Scientist: What is the target, and where does the binder sit?

Colleague: It is nitrite reductase from an unclassified Vibrio, possibly just one domain. The binder, a nanobody, sits on a largely helical surface with both hydrophobic and polar side chains.

Scientist: Here is the target sequence: MSPDKEQQKVVKLAVPLTIDEIIGEIQDKLREDKNNADLWFQLGQGYFANGEFDNANTCFDYVIRLTDEPSSTVFAAKATAQYYISSQRMTDEVMELLDIALSKDRLNDTALMLIANDHFISFRYDQAIETWQKVLDSERQGIDRVTIINSINKTQQLQNN

And here is the starting nanobody: QVQLVESVGGLVQPGDSLRLSCAASGPTFRILYMAWFRQVPGKEREFVSHISSSDRTYYADSVEGRFTISRDSAKRTVYLQMNTLAPEDTAAYYCAAGSKLSLSSFLPFGYDSWGQGTLVTVSS

A model of the two together, with the target as the first chain:
């Protein structure tokens, strides 16, 4: 595969669309391929970024139903949608979904970042730092380690005052 | 890449209003959502408000009803109208932009472009 063709595909996928337009394109693809779990997950991400948390939760439910062994990430995604549906509360349902996600992948960054955020906004600073540290200790790609390190350092300063 | 510049903040009295703006430059067509975060000295950045590329908005409970996020018609500038300001609103305010769909769209982790911050002080 030539670099020019891969670059052209990336540029075409990055053409300026609003989130509603991205949602619409995914919906069109789903009309032709209704049981495509990856498309349902992408649709859920679109709804989530638009603040449409109920719609995102429904999409993640479809991913779980369509997948023989649903990933840690989709359970963490559903937990995240439910957390915001419940006004950022760790309800029993949210905690059950996070338990499932972490049983499948103890270092799932989506799950751990939600847990750390909840600790932080609840003033449980020791637990927030511990959870952020777990994400840093992973060898996962795509983690913004600088932001997490800054979060830990700032929270430690809060504790020492 | 995308560069964000906040307006000058200010020193105001309790009950006053203040409007912040954030001008985006560079490949702004990649922006899928923008947000305001704030940071009280010695605390972490906290989410304030979010606006998607489809003009859907979301607010932290602490500011809902008092703050309004909006965009201009060219979608290169985002605004934060802050009404009924109180001393607890004193913070450095940061504009942020995200170019990827993610499950961190309401957390600092979900933003790949940041302004330098602007200080808003509400005297006691």
């Amino acid at each position: 595969m030539s670099p020019d063709k891969e670059q052209q595909k990336v540029v075409k996928l990055a053409v300026p669309l609003t989130i509603d337009e991205i949602i619409g394109e995914i919906q069109d693809k789903l009309r032709e391929d209704k049981n495509n779990a990856d498309l349902w997950f992408q649709l859920g991400q679109g709804y989530f970024a638009n603040g449409e948390f109920d719609n995102a939760n429904t999409c993640f439910d479809y991913v779980i139903r369509l997948t023989d062994e649903p990933s840690s990430t989709v359970f963490a995604a559903k937990a995240t949608a439910q957390y915001y549906i419940s006004s950022q509360r760790m309800t029993d349902e949210v905690m059950e979904l996070l338990d499932i996600a972490l049983s499948k992948d103890r270092l799932n960054d989506t799950a751990l970042m939600l847990i750390a955020n909840d600790h932080f906004i609840s003033f449980r600073y020791d637990q927030a730092i511990e959870t952020w540290q777990k994400v840093l200790d992973s060898e996962r790609q795509g983690i913004d380690r600088v932001t997490i390190i800054n979060s830990i350092n700032k929270t430690q300063q809060l504790q020492n005052n | 890449q995308v560069q964000l510049v906040e307006s000058v903040g200010g020193l105001v009295q309790p009950g006053d209003s203040l409007r912040l703006s954030c001008a985006a430059s560079g490949p702004t067509f990649r922006i899928l959502y923008m947000a305001w975060f704030r940071q009280v000295p010695g605390k972490e950045r906290e989410f304030v408000s979010h606006i998607s590329s489809s003009d859907r908005t979301y607010y932290a409970d602490s500011v809902e009803g008092r703050f309004t996020i909006s965009r201009d018609s060219a979608k290169r500038t985002v605004y934060l109208q802050m009404n009924t300001l109180a001393p607890e609103d004193t913070a450095a305010y940061y504009c942020a932009a995200g170019s990827k769909l993610s499950l961190s769209s309401f957390l600092p982790f979900g933003y790949d472009s940041w302004g330098q911050g602007t200080l808003v002080t509400v005297s006691s």

Colleague: Numbering is sequential along each chain, with no antibody scheme. All structures and binding changes here are computed predictions, not observations.

Scientist: Each round alters the incumbent, the best design so far. How would Y33G, in CDR1, change engagement with the target?

Colleague: It greatly weakens predicted engagement. The binder's Tyr33 rests against target Ala49, and with glycine the model finds no reliable complex. Removing the ring may leave a cavity or loosen the loop.

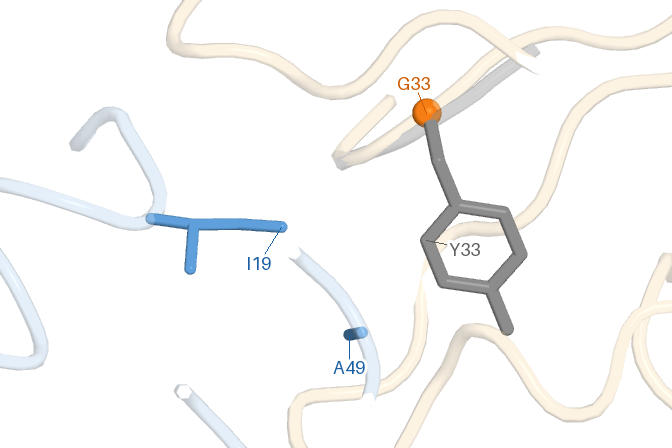
Y33G overlaid on the earlier pose near target Ile19 and Ala49, with old side chains gray, new ones orange and target residues blue. The close-ups each come from a single predicted structure, whose polar contacts are dashed; some don't hold up in repeat predictions, and the text doesn't count them.

Scientist: Gain, loss or no change from S104F/L107D, in CDR3?

Colleague: A predicted gain, making a new incumbent. Ser104 only grazes target Phe48, whereas phenylalanine lies against target Thr110 and Met113. Asp107 gives up most of leucine's contact with target Asn117. The added nonpolar surface plausibly outweighs that, though neither replacement is tested alone.

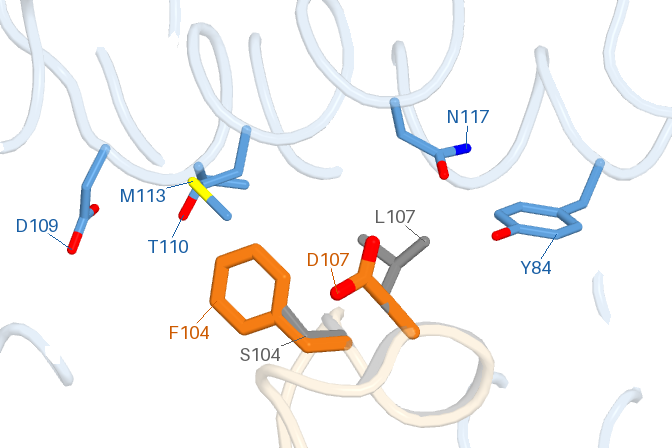
S104F/L107D with target Thr110, Met113 and Asn117.

Scientist: What is the net effect of L32I/F104P?

Colleague: A large net loss in predicted binding. In the incumbent, Leu32 in CDR1 meets target Ile19 and Phe104 covers target Thr110 and Met113; the variant has no credible placement. Proline removes the aromatic ring and constrains the backbone, but isoleucine may share the blame.

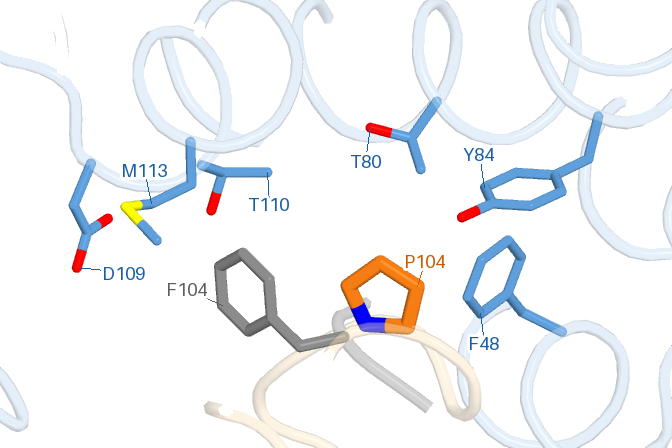
F104P overlaid on the earlier pose near target Thr110 and Met113.

Scientist: What follows from F29W/R56K?

Colleague: Improvement, as predicted, so both carry forward. In CDR1, Trp29 keeps phenylalanine's contact with target Pro16, offering it a broader ring. In CDR2, Lys56 retains arginine's salt bridges to target Asp20 and Glu52 and its contact with Asn50, but packs less against Glu52. Such similar contacts leave the gain's source unclear.

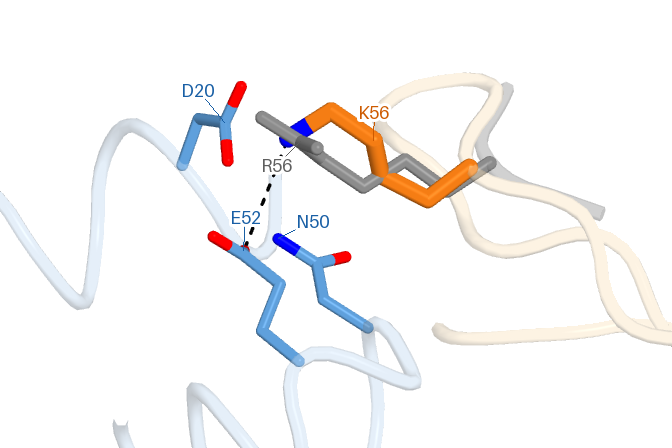
R56K with target Asp20, Asn50 and Glu52.

Scientist: Would S102H/L103S, in CDR3, make binding worse or better?

Colleague: Far worse, by prediction, with no dependable binding mode. Ser102 hardly reaches target Gln45 and Phe48, but Leu103 nestles among target Phe48, Phe60, Ala77 and Thr110. A small polar serine would probably leave that hydrophobic pocket unfilled, and histidine could add crowding.

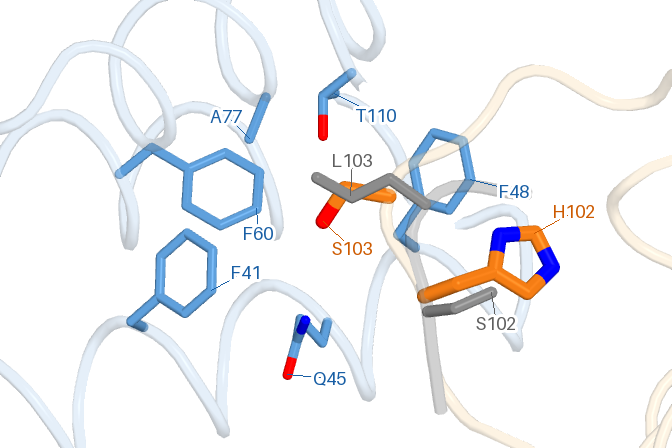
S102H/L103S with target Gln45, Phe48, Phe60, Ala77 and Thr110.

Scientist: How would Y58R/F106T change engagement?

Colleague: It sharply weakens modelled engagement. The binder's Tyr58 in CDR2 and Phe106 in CDR3 both meet target Phe53 and Tyr84, with Phe106 also reaching Phe48. The variant cannot be placed with confidence, perhaps because this aromatic cluster loses two rings at once.

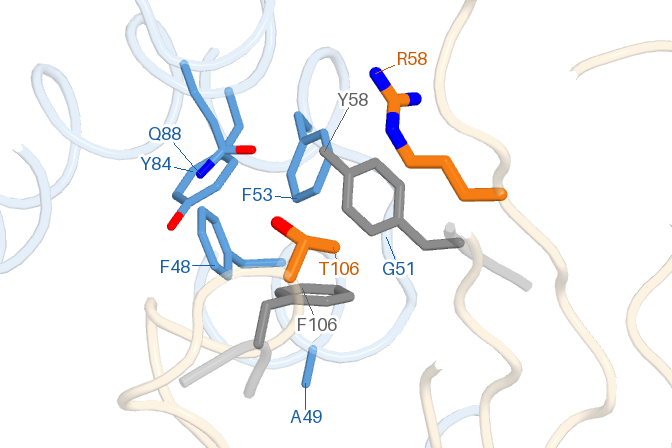
Y58R/F106T with target Phe48, Phe53 and Tyr84.

Scientist: Gain, loss or no change from S52N/Y58H, in CDR2?

Colleague: A large predicted loss. Asn52 keeps serine's hydrogen bond to target Asn50, touches Ile19 and bonds to the Ala49 backbone, but the binder's His50 loses its own bond there. His58 leaves target Phe53 and Tyr84, merely brushing Asn50 and Gly51. The binder's Tyr33 and Lys43 also lose contacts, so the new bond seems poor compensation.

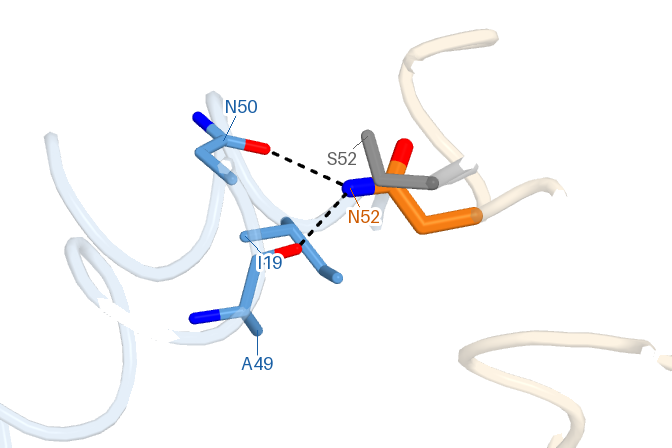
S52N with target Ile19, Ala49 and Asn50.

Scientist: What is the net effect of S105V, in CDR3?

Colleague: A net loss in the prediction. Valine touches target Phe48 and Ala49 just as serine does, but the binder's Tyr33 loses Ala49, and its Leu101 loses Ile19 and Gly46. In this background, the branched side chain may nudge its neighbors away.

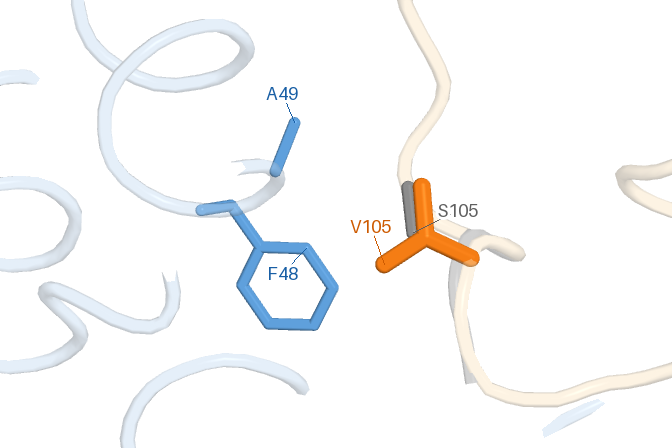
S105V with target Phe48 and Ala49.

Scientist: A verdict on L101Y, also in CDR3?

Colleague: Decline, and a steep one computationally. Leu101 fits against target Ile19, Gln45 and Gly46, while tyrosine yields no trustworthy complex. The space is probably too tight for its longer, rigid ring.

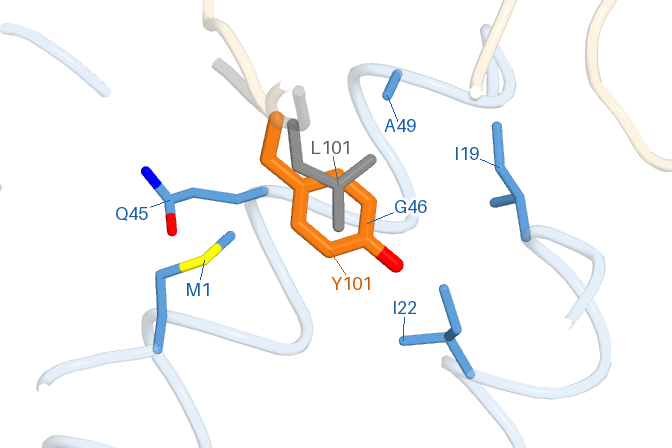
L101Y with target Ile19, Gln45 and Gly46.

Scientist: Would Y58H/F104A be worse or better?

Colleague: Worse, the model predicts. His58 trades target Phe53 and Tyr84 for contact and a backbone hydrogen bond with Gly51. Ala104 gives up target Thr110 and Met113, only skimming Phe48. The binder's Phe109 gains contacts while Lys43, Glu44 and Leu103 lose some. Shrinking either ring could be responsible.

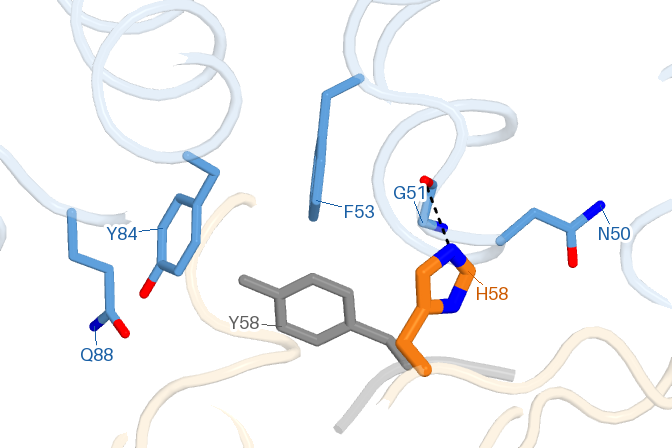
Y58H with target Gly51, Phe53 and Tyr84.

Scientist: How would W29M/Y58I change engagement?

Colleague: It weakens predicted engagement. Met29 meets target Ala14 instead of Pro16, Ile58 meets target Gly51 instead of Phe53 and Tyr84, and framework Glu44 loses contact with target Ser151. Hydrophobicity alone seems insufficient at one or both positions.

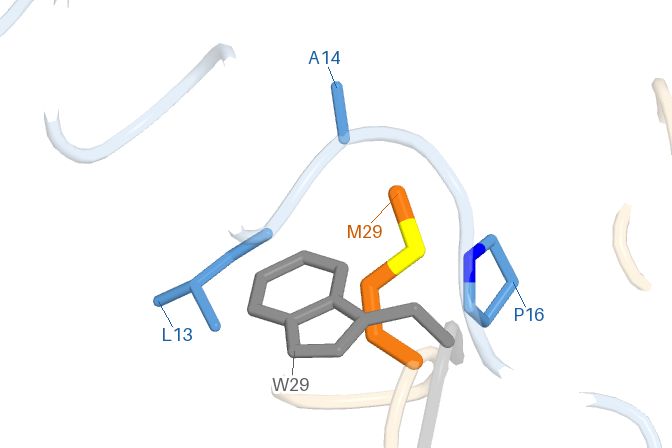
W29M with target Leu13, Ala14 and Pro16.

Scientist: Gain, loss or no change from S105P/D107S?

Colleague: A large computed loss. Pro105 keeps target Phe48 but drops Ala49, and Ser107 lacks even aspartate's faint contact with target Asn117. The binder's Leu101 and Phe109 lose Ile19 and Asp144 respectively, so proline may be distorting CDR3.

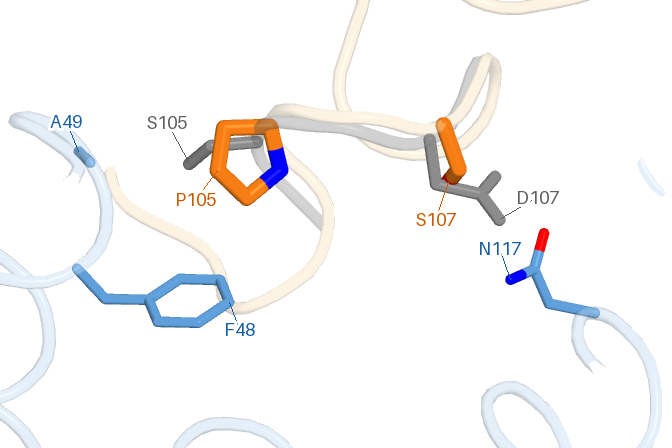
S105P/D107S with target Phe48, Ala49 and Asn117.

Scientist: What is the net effect of S105V/D107L?

Colleague: A net gain in predicted binding, and a new incumbent. Val105 keeps target Phe48 and Ala49, and the restored Leu107 settles against target Asn117. The binder's Leu103 adds Gln45 and Thr80 and its Phe104 adds Asp109, though Tyr33 loses Ala49. Since S105V alone ranks lower, leucine probably supplies the gain or lets valine fit.

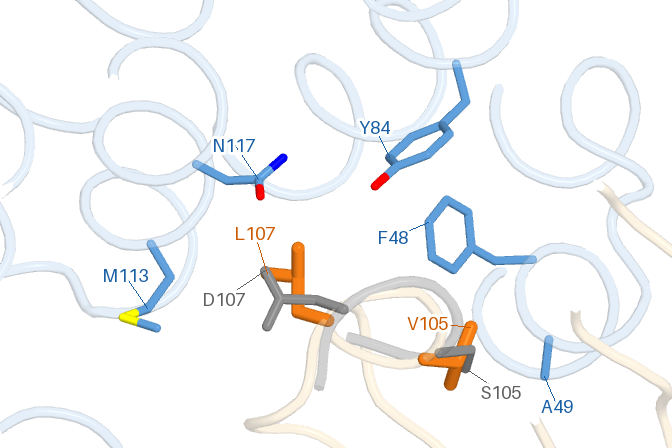
S105V/D107L with target Phe48, Ala49 and Asn117.

Scientist: And L32I/S102D?

Colleague: Decline, in the prediction. Leu32 sits against target Ile19 and Ile22, while isoleucine only brushes Leu17 and Ile19. Asp102, like serine, stays marginal to target Gln45 and Phe48, but the binder's Leu103 loses Gln45 and Thr80. Either the altered branching or the new charge could matter.

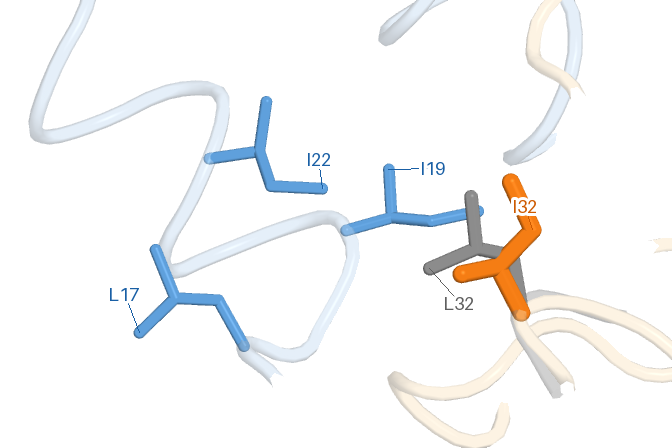
L32I with target Leu17, Ile19 and Ile22.

Scientist: Would L32S be worse or better?

Colleague: Far worse in the model, which gives no convincing complex. Serine is presumably too short and polar to cover target Ile19 and Ile22. This single replacement shows that Leu32 itself matters to the prediction.

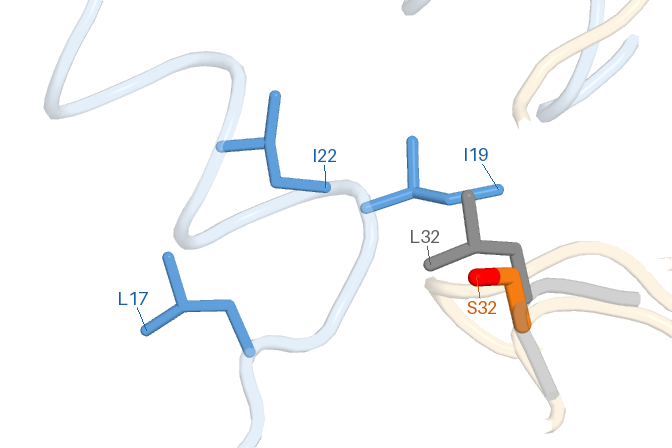
L32S overlaid on the earlier pose near target Leu17, Ile19 and Ile22.

Scientist: How would F109I, in CDR3, change engagement?

Colleague: It strengthens predicted engagement and becomes the incumbent. Ile109 keeps target Met113, Asp144 and Ile148, exchanging Ile143 for Thr147. The binder's Leu107 now also reaches Met113, while Leu103 loses Gln45. The smaller side chain may let this end of the loop settle closer.

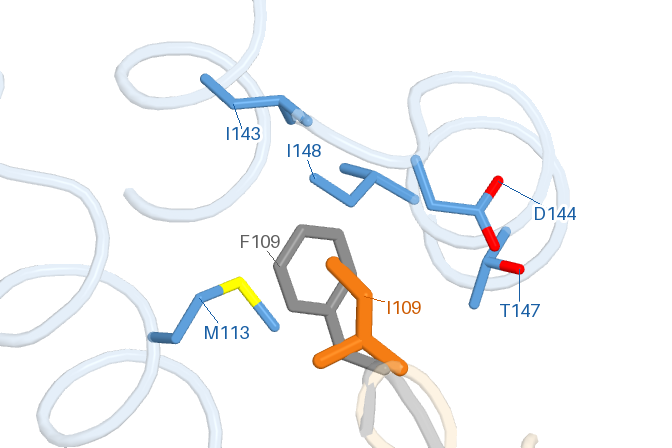
F109I with target Met113, Ile143, Asp144, Thr147 and Ile148.

Scientist: Gain, loss or no change from L32F/H50L?

Colleague: A large predicted loss, with no reliable placement. Phenylalanine may crowd target Ile19 and Ile22, where Leu32 fits, and leucine's side chain cannot make the hydrogen bond from His50, in CDR2, to the target's Ala49 backbone. The two effects cannot be separated.

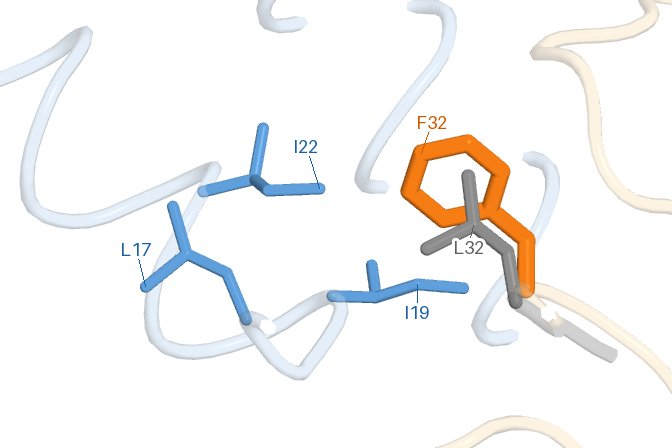
L32F overlaid on the earlier pose near target Leu17, Ile19 and Ile22.

Scientist: Which design comes out best overall?

Colleague: F29W/R56K/S104F/S105V/F109I, with position 107 back at leucine. It is predicted to bind far better than the start, with a confidently modelled interface. Its sequence is: QVQLVESVGGLVQPGDSLRLSCAASGPTWRILYMAWFRQVPGKEREFVSHISSSDKTYYADSVEGRFTISRDSAKRTVYLQMNTLAPEDTAAYYCAAGSKLSLFVFLPIGYDSWGQGTLVTVSS

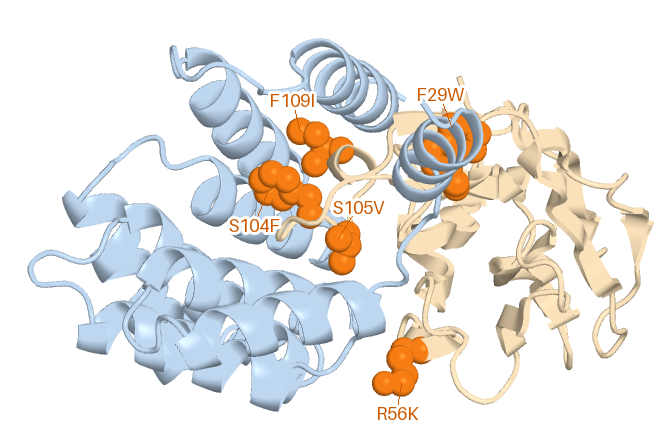
The final complex, with the target pale blue, the binder pale orange and side chains that differ from the start as orange spheres.

Scientist: So what does this target want from a binder?

Colleague: The predictions favor a well-fitted hydrophobic CDR3: Leu103 in the pocket by target Phe48 and Phe60, Phe104 over Thr110 and Met113, Leu107 against Asn117, and isoleucine rather than phenylalanine at 109. Val105 is favored only in combination with Leu107.

They favor leucines at binder positions 32 and 101, beside target Ile19, and keeping Tyr33. Aromatic rings appear to suit 29, against target Pro16, and 58 and 106, against Phe53 and Tyr84, though that evidence comes from paired replacements. The best design also keeps CDR2's polar contacts: His50 and serines 52 to 54 supply hydrogen bonds, and Lys56 pairs with target Glu52.

The predictions disfavor glycine at 33, serine at 32 and tyrosine at 101. Less conclusively, they argue against prolines at 104 or 105, a small polar residue at 103, and trading aromatic packing for an extra hydrogen bond.